Designing a minibinder against a Mu transposase domain-containing protein

The target is a Mu transposase domain-containing protein from Synechococcales, possibly a single domain of it. Its site spans helices and loops that mix nonpolar side chains with charged ones.

Target sequence: MPAFRFADYELLTARVRSTSTIEVRQVIYSVPPTLIGRQVTVRLHHDRLIVYLGSDWVCQLPRAYGGGSHGPRAWCIDLEHLIDGLRAKPRALLHCRYQRHLFPDQLWWDFWQRLLGCGDRDAAARLMVEALYVAVRVASFELVLTFLQQAQQRQTLSLSGLQQRFRVPPRHAALPDPVIPQHLLASYDHLLPGAPLSGGGSSAAAAAQTAETCSLSQPLATAVPAG

Starting binder, 87 residues: SDDDEDDEDEDDEDLDGLSEEELKEALENPVYFGRMMRIYGRWLRIYERNGGKLSEKNQERYNRQLDRMDRLMDRIEARLEEVIAAQ

Structure prediction before any mutation:
């Protein structure tokens, strides 16, 4: 008897859009931005999707299902693909078509909406993107959100306070300092969850960004001006 | 090759002819986010290819491309305010 069985996956090709996404079966998936403009191979399973560039494994995402040809598209966005790029220009968060899908849960989304309500949207984006970065690369979503909520309630919420609390190194632009060892960006897995939190050594001095104090420490009584 | 990225992200939009709705759409359109991610992804590939290094000149080019996106956003917002005020 032949032992052949149907493969438990499909092979597809997709071109990576400028939004750092691919569309597969009416679902939009994020990919790392180094793939933008390239054609990738997708191994589509019933419960997951695996992305290859040529023969090289790149990433895996859980599979999502859309509403069919006439239904809404579904989204599967992995913040780890995007957060380093967002940290380069946090203002891009304000204009991300799929920003709702960047947040891990409703509690984070509700906090983001409260920050936006304080009136300084650019400062809100800088703070939120840094918080998401710390949650992904340095600590955890639970620890960071707890800090943010407590700091807001105490009217002490600031970008520099967040960076000091979690000992986050200063940032100038999107890319690391040129003196960083050459292996760091060649392996995205080294930047993913489980990256060591810098222990209780000397606090990293706040970088040139310390002068940007977030006005979000004000009470949330003010509506955003029309505008 | 890292030179095969031919995006025309230096082209400025003509904002004078846009309606209030079109200006609002430009702010919410994925064009800004997508252009930022493309700039980041392109320079990250250059950085990785060069062994995790970027020359001071190329760091300045990268920063200028990102800053141009901020200026574009400022122009769209300013034009929108003008259109609203003219009503």
């Amino acid at each position: 008897m032949p032992a052949f069985r149907f493969a438990d996956y499909e092979l597809l090709t997709a071109r990576v859009r400028s939004t750092s996404t691919i569309e597969v079966r009416q679902v939009i998936y994020s990919v790392p931005p180094t793939l933008i403009g390239r054609q990738v191979t997708v191994r589509l399973h019933h419960d997951r999707l695996i992305v290859y560039l040529g023969s090289d494994w790149v990433c895996q995402l859980p599979r999502a299902y859309g509403g069919g040809s006439h239904g809404p598209r579904a989204w599967c966005i992995d913040l780890e693909h995007l957060i380093d790029g967002l940290r380069a220009k946090p203002r891009a968060l304000l204009h991300c078509r799929y920003q709702r899908h960047l947040f891990p849960d409703q509690l984070w989304w509700d906090f983001w909406q409260r920050l936006l309500g304080c009136g300084d949207r650019d400062a809100a984006a800088r703070l939120m993107v840094e918080a998401l970065y710390v949650a992904v690369r340095v600590a955890s979503f639970e620890l960071v959100l707890t800090f943010l909520q407590q700091a807001q309630q105490r009217q002490t919420l600031s970008l520099s306070g967040l960076q000091q609390r979690f000992r986050v190194p200063p940032r100038h632009a999107a890319l690391p300092d040129p003196v960083i060892p050459q292996h760091l960006l060649a392996s995205y897995d080294h930047l993913l969850p489980g990256a060591p939190l810098s222990g209780g050594g000397s606090s990293a001095a706040a970088a040139a960004q310390t002068a940007e104090t977030c006005s979000l420490s004000q009470p949330l009584a003010t509506a955003v001006p029309a505008g | 090759s890292d030179d095969d990225e031919d995006d025309e992200d230096e082209d400025d939009e003509d904002l004078d002819g846009l309606s209030e709705e079109e200006l609002k759409e430009a702010l919410e359109n994925p064009v800004y986010f997508g252009r930022m991610m493309r700039i980041y992804g392109r320079w990250l590939r250059i950085y990785e290819r060069n062994g995790g290094k970027l020359s001071e000149k190329n760091q300045e080019r990268y920063n200028r491309q990102l800053d141009r996106m901020d200026r574009l956003m400022d122009r769209i917002e300013a034009r929108l305010e003008e259109v609203i005020a003219a009503q």

All structures and outcomes here are computed predictions, and none is measured. Each trial mutates the running best, initially the starting binder, and is compared with it. Target residues are marked as such; all others belong to the binder.

1. What happens with Leu27 to Met, Tyr40 to Val, Arg45 to Leu and Asp70 to Tyr? Prediction: The set is computed to be strongly unfavorable. In the starting design, Tyr40 on helix 3 rests against target Pro33 and Gly85, and Asp70 on helix 4 pairs with target Lys89. Leu27 and Arg45 hydrogen-bond to target His95 and Thr34, respectively. The variant cannot be placed reliably, and no single mutation can be blamed.

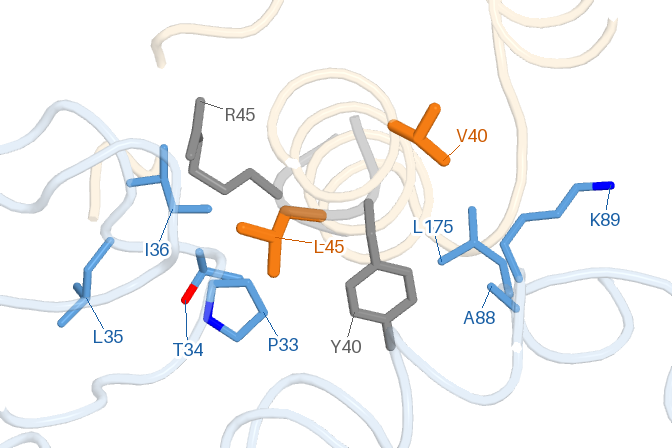
Tyr40 to Val and Arg45 to Leu, overlaid on the earlier pose near target Pro33 and Thr34, with old side chains gray, new ones orange and target residues blue. Only one of the repeated predictions is pictured each time, with dashes for its possible hydrogen bonds; the text goes by what most predictions agree on, which may be fewer bonds.

2. How does Leu54 to Tyr fare? Prediction: It is computed to be unfavorable. Leu54 sits in a loop, against target Leu175. The variant's position is uncertain, but a larger ring may fit poorly where two leucines meet.

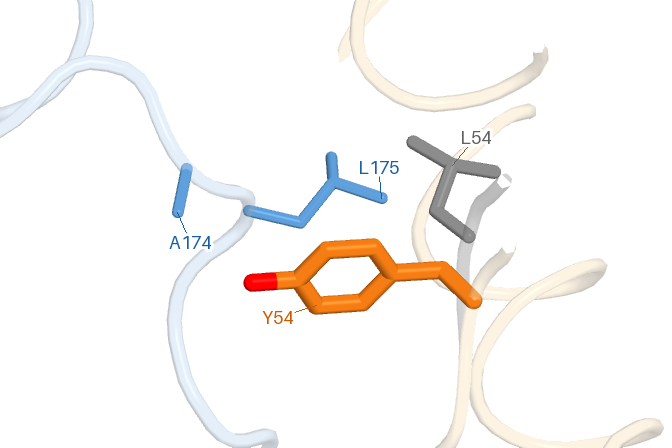
Leu54 to Tyr beside target Ala174 and Leu175.

3. What about Asp67 to Tyr, on helix 4? Prediction: This mutation is computed to be unfavorable. Asp67 forms a salt bridge with target Lys89, which neutral tyrosine cannot do. With no dependable pose, either lost charge or added bulk could be responsible.

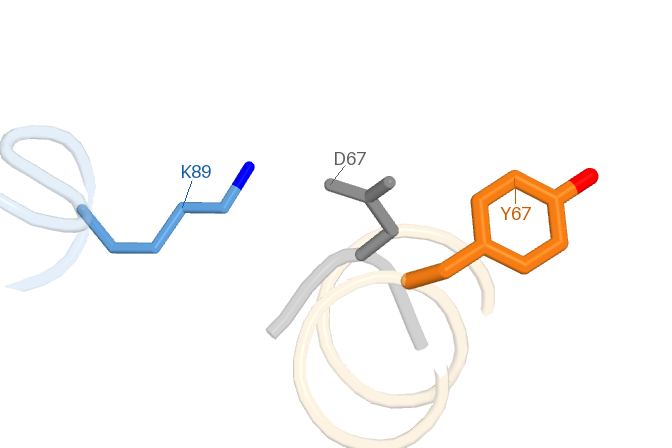
Asp67 to Tyr, overlaid on the earlier pose near target Lys89.

4. What follows from Gly52 to Ile with Tyr62 to Glu? Prediction: The pair is computed to be unfavorable. Gly52, in a loop, only grazes target Ile180, while Tyr62 on helix 4 leans on target Leu175. The new contacts are uncertain; a stiffer loop or a charge beside that leucine might hurt.

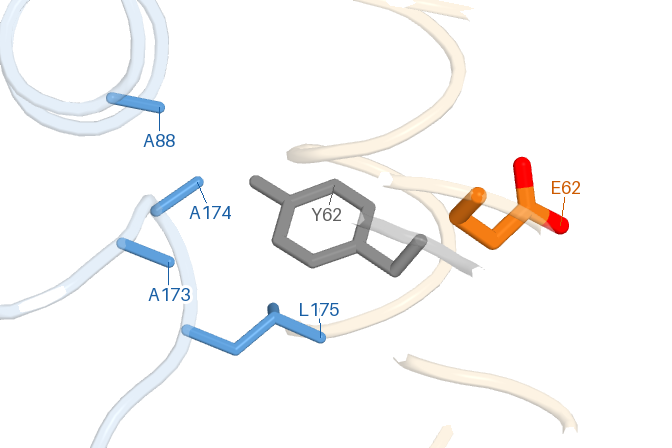
Tyr62 to Glu, overlaid on the earlier pose near target Ala174 and Leu175.

5. And Tyr32 to Asp with Tyr62 to Val? Prediction: Together they are computed to be strongly unfavorable. Tyr32 on helix 3 covers target Ala92 and His95, and Tyr62 meets target Leu175. No reliable pose emerges, perhaps because aromatic packing goes from two parts of the site at once.

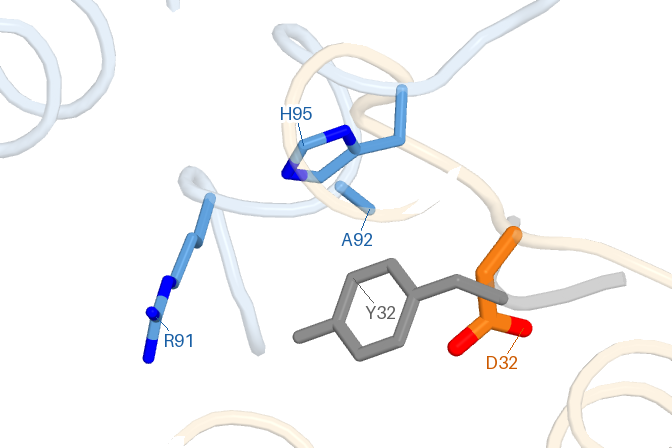
Tyr32 to Asp, overlaid on the earlier pose near target Arg91, Ala92 and His95.

6. What do Tyr40 to Lys, Leu44 to Arg, Leu54 to Val and Met73 to Gln do? Prediction: They are computed to be strongly unfavorable. The original residues lie against target Pro33, Thr34, Leu175 and His95, respectively. The variant has no trustworthy placement; trading so much packing surface for charged, polar or shorter side chains is a plausible cause.

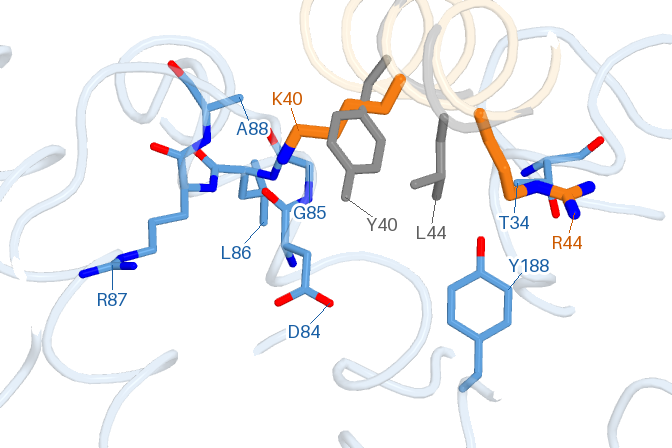
Tyr40 to Lys and Leu44 to Arg, overlaid on the earlier pose near target Thr34, Asp84 and Gly85.

7. What comes of Tyr47 to Lys, on helix 3? Prediction: It is computed to be favorable and enters the running best. Tyrosine only brushes target Leu175 and Ile180. Lysine lies along target Leu175, hydrogen-bonds to the backbone of target Leu175 and Pro176, and forms a salt bridge with target Asp177. A flexible chain with a positive tip appears to suit this loop.

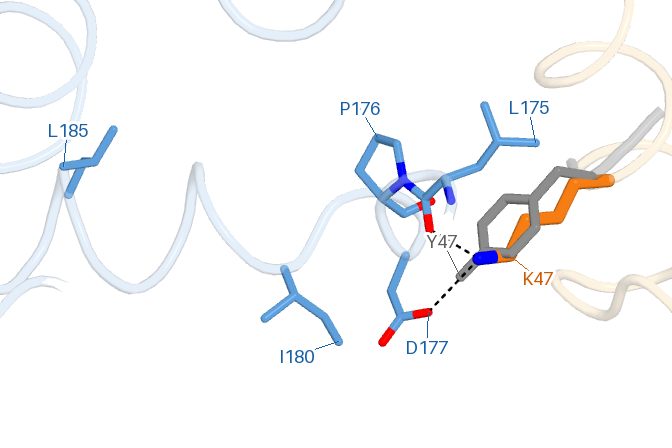
Tyr47 to Lys beside target Leu175, Pro176 and Asp177.

8. How about Gly41 to Ser, on the same helix? Prediction: The change is computed to be unfavorable. Glycine hardly reaches the target, whereas serine hydrogen-bonds to the backbone of target Pro33 and touches target Ile36. However, Met37 loses target Leu82, and binder Arg38 loses target Ile36. Despite other gains nearby, even a small side chain here may disturb its neighbors' fit.

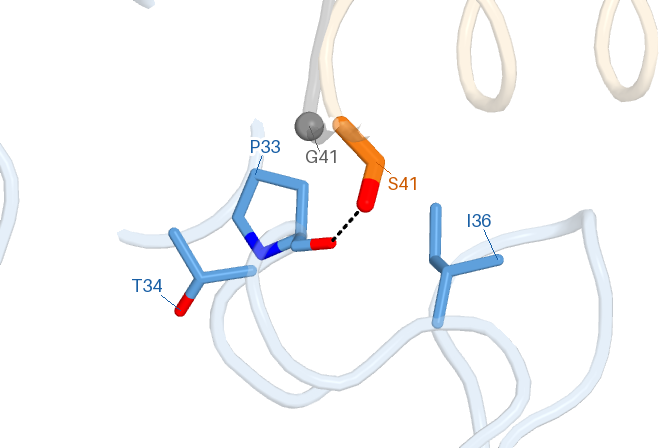
Gly41 to Ser beside target Pro33, Thr34 and Ile36.

9. Where do Pro30 to Val, Met36 to Ile, Gln59 to Tyr and Asp70 to Gly lead? Prediction: The combination is computed to be strongly unfavorable. Beforehand, Met36 nestles against target Gly85, Leu86 and Lys89, Gln59 touches target Ala174, and Asp70 pairs with target Lys89. The new pose is unresolved. Glycine removes a charge and can loosen a helix, one possible cause among several.

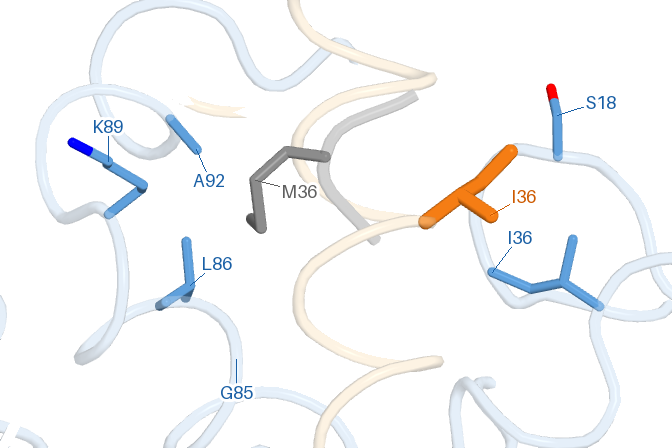
Met36 to Ile, overlaid on the earlier pose near target Gly85, Leu86 and Lys89.

10. What is the effect of Val31 to Gln with Met36 to Tyr? Prediction: The pair is computed to be strongly favorable, and both carry forward. Position 31 makes no steady contact before or after. Tyr36 on helix 3 keeps methionine's packing against target Gly85 and Lys89, reaches target Ala92, and hydrogen-bonds to the backbone of target Gly85. That may explain the gain, though neither mutation is tested alone. The bridge from Asp67 to target Lys89 disappears, so it seems dispensable here.

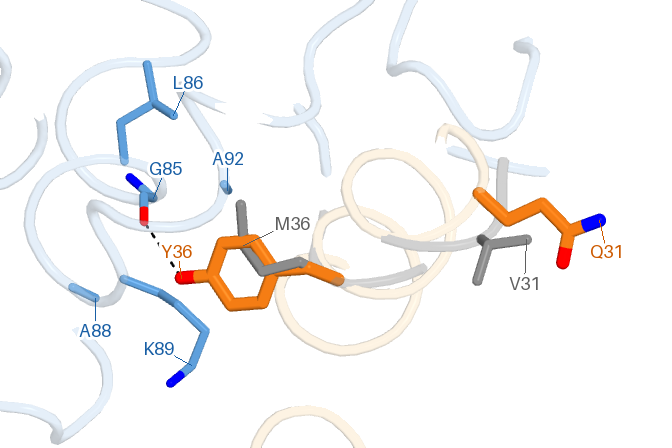
Met36 to Tyr and Val31 to Gln, with target Gly85, Lys89 and Ala92.

11. How do Tyr40 to Ile, Gly41 to Thr, Lys47 to Glu and Gln59 to Met fare? Prediction: These four are computed to be strongly unfavorable. Position 40 lets go of target Pro33, Leu175 and Pro176, while Thr41 presses on target Pro33 and Thr34. Position 47 trades target Leu175 and Asp177 for a salt bridge with target Arg171. The binder shifts and Tyr32 loses target Ala92 and His95, suggesting that the disruption spreads across the interface.

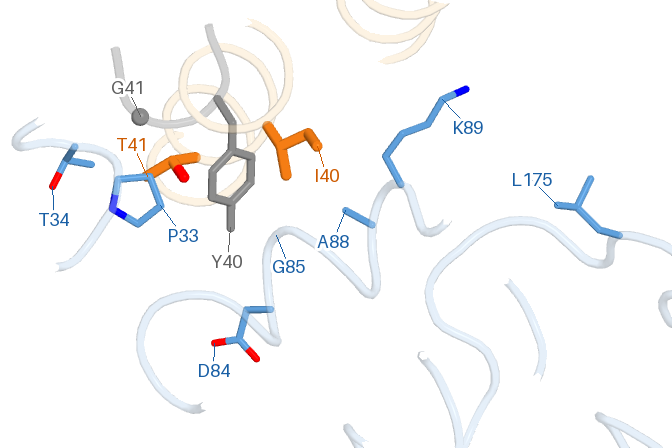
Tyr40 to Ile and Gly41 to Thr near target Pro33, Thr34 and Gly85.

12. What of Pro30 to Gln, Arg38 to Lys, Trp43 to Phe and Arg79 to Gln? Prediction: The set is computed to be favorable, and all four join the running best. Lys38 keeps the contact with target Ile36, Gln30 loses target Arg97, Phe43 eases off target Leu175, and position 79 stays clear. Elsewhere, Glu28 moves its backbone hydrogen bond from target His95 to target Arg97, and Met37 and Met73 gain packing. These contacts do not clearly explain the improvement.

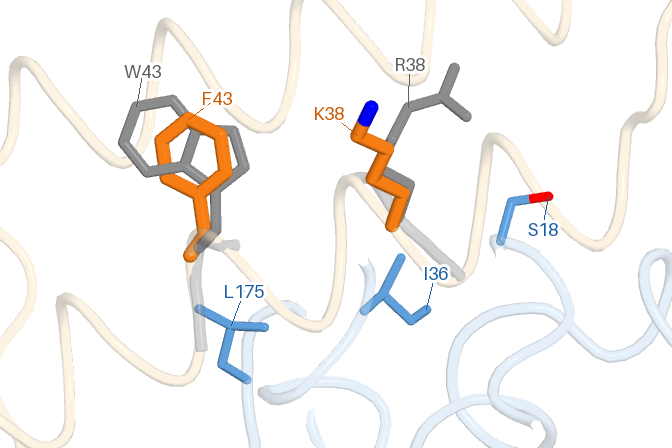
Binder Arg38 to Lys and Trp43 to Phe, with target Ser18, Ile36 and Leu175.

13. What results from Gln31 to Lys with Met73 to Leu? Prediction: The pair is computed to be neutral and is not kept. Lys31 finds no steady partner. Leu73 touches target His95, as methionine does, and also target Arg91, so either nonpolar side chain seems to serve.

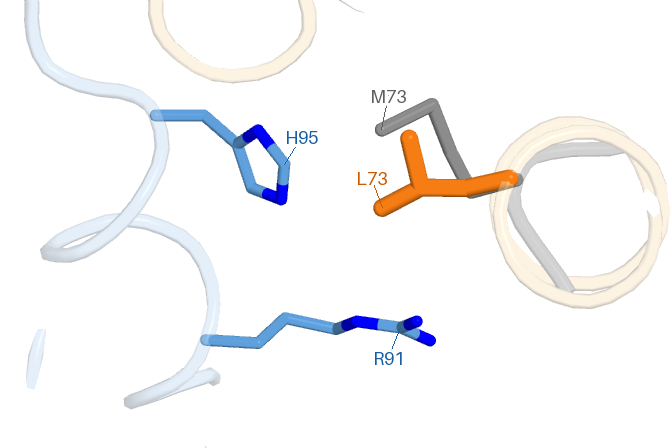
Met73 to Leu beside target Arg91 and His95.

14. And Leu44 to Ser with Arg49 to Ile, both on helix 3? Prediction: They are computed to make little difference, so the running best stands. Serine gives up leucine's contacts with target Thr34 and Leu175, and position 49 has no lasting contact either way. Packing at position 44 apparently matters little.

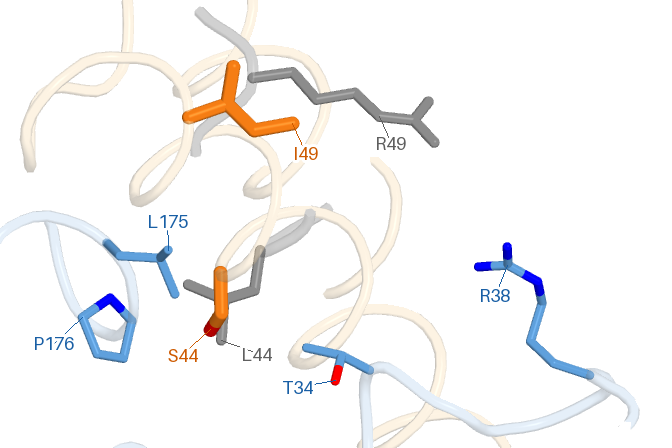
Leu44 to Ser and Arg49 to Ile, with target Thr34, Arg38 and Leu175.

15. What happens with Tyr40 to Phe, Glu48 to Lys, Arg49 to Lys and Asp74 to Leu? Prediction: This group is computed to be unfavorable. Phe40 retains the ring's packing and Lys48 reaches target Pro178, but positions 74 and 70 both lose their salt bridges to target Arg91. That loss is a likely cause, though it is not isolated.

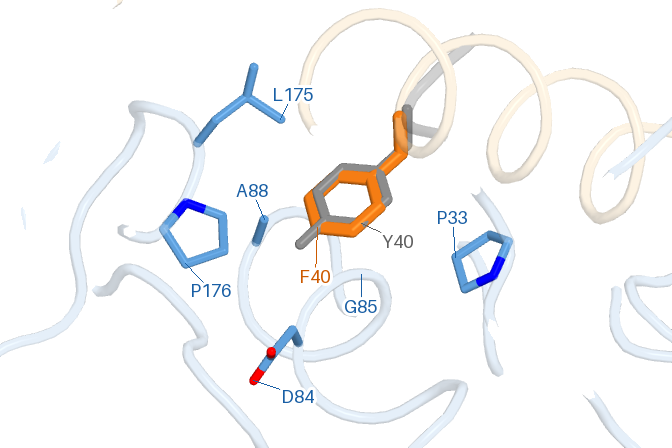
Tyr40 to Phe among target Pro33, Gly85 and Leu175.

16. How does Leu44 to Glu with Arg45 to Met compare? Prediction: The result is computed to be neutral, and neither mutation is kept. Met45 still touches target Thr34 and removes a positive charge near target Arg38. Glu44 only skims target Thr34, and positions 40, 44 and 62 lose target Leu175. Gains and losses may cancel, or both may be small.

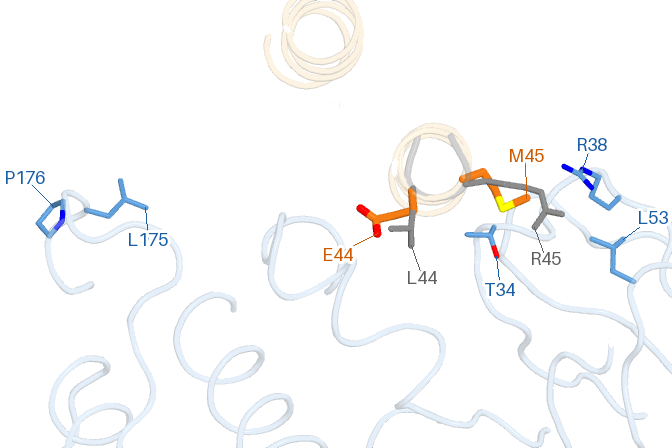
Arg45 to Met and Leu44 to Glu near target Thr34, Arg38 and Leu175.

17. What do Glu28 to Ala, Tyr32 to Phe, Leu44 to Glu and Glu77 to Asp bring? Prediction: Jointly they are computed to be unfavorable. Ala28 loses the backbone hydrogen bond to target Arg97. The shorter Asp77 still pairs with target Arg91 but loses the hydrogen bond to target His95. Phe32 stays against target Ala92 and His95, while packing on target Leu175 thins. Since Glu44 is tolerated in trial 16, the other mutations seem likelier causes.

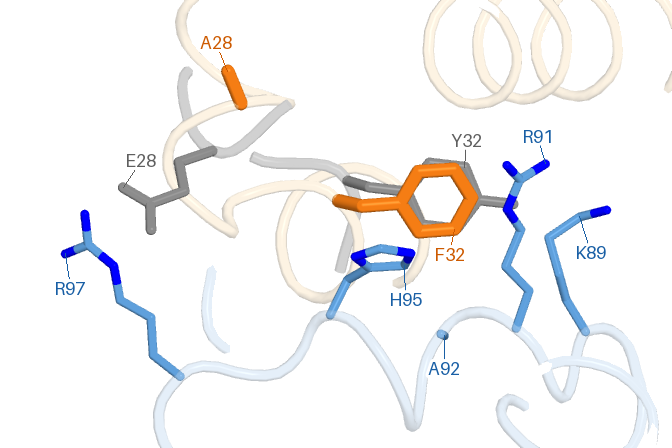
Tyr32 to Phe and Glu28 to Ala near target Ala92, His95 and Arg97.

18. What does Glu77 to Lys do, on helix 4? Prediction: The charge reversal is computed to be unfavorable. Glutamate forms a salt bridge with target Arg91 and a hydrogen bond with target His95. Lysine loses both and sets a positive charge beside that arginine, probably adding repulsion.

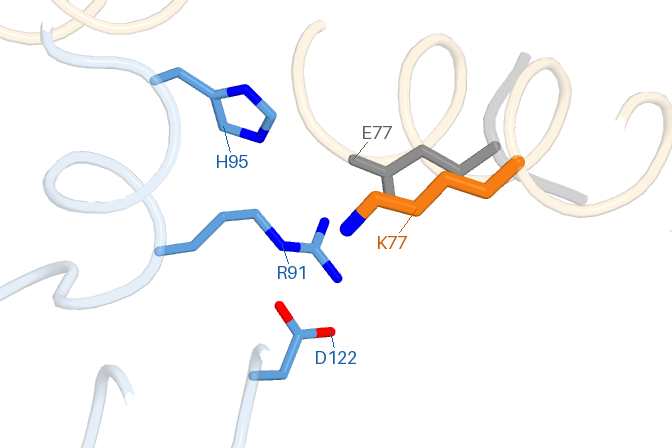
Glu77 to Lys near target Arg91, His95 and Asp122.

The best design overall comes from trial 12 and is computed to be far more favorable than the start. It carries Pro30 to Gln, Val31 to Gln, Met36 to Tyr, Arg38 to Lys, Trp43 to Phe, Tyr47 to Lys and Arg79 to Gln.

Final sequence: SDDDEDDEDEDDEDLDGLSEEELKEALENQQYFGRYMKIYGRFLRIKERNGGKLSEKNQERYNRQLDRMDRLMDRIEAQLEEVIAAQ

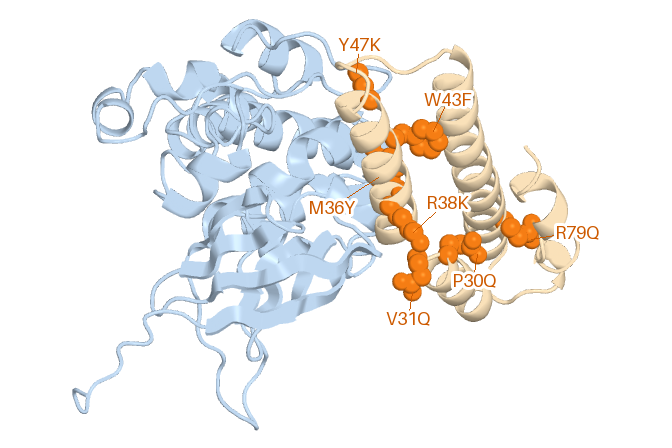
The final complex, with the target pale blue, the binder pale orange and side chains that differ from the start as orange spheres.

The predictions favor an aromatic and nonpolar face on helix 3. Tyr32 and Phe33 gather around target Ala92, Met37 and Tyr40 span target Pro33 and Gly85, and Tyr36 combines packing with a hydrogen bond to the target backbone. Around target Leu175, they favor Leu54 and Tyr62 for packing, and Lys47 for a long side chain that can donate a hydrogen bond. On helix 4 they favor acids, with Asp70, Asp74 and Glu77 facing the positive patch of target Lys89 and Arg91.

Positions 31, 44, 45, 49 and 73 appear more tolerant. The predictions argue against a positive charge at 77, tyrosine at 54 or 67, and even a small side chain in place of Gly41. Less certainly, because the evidence comes from combined mutations, they also discourage removing the rings at 32, 40 and 62 or the acids at 70 and 74.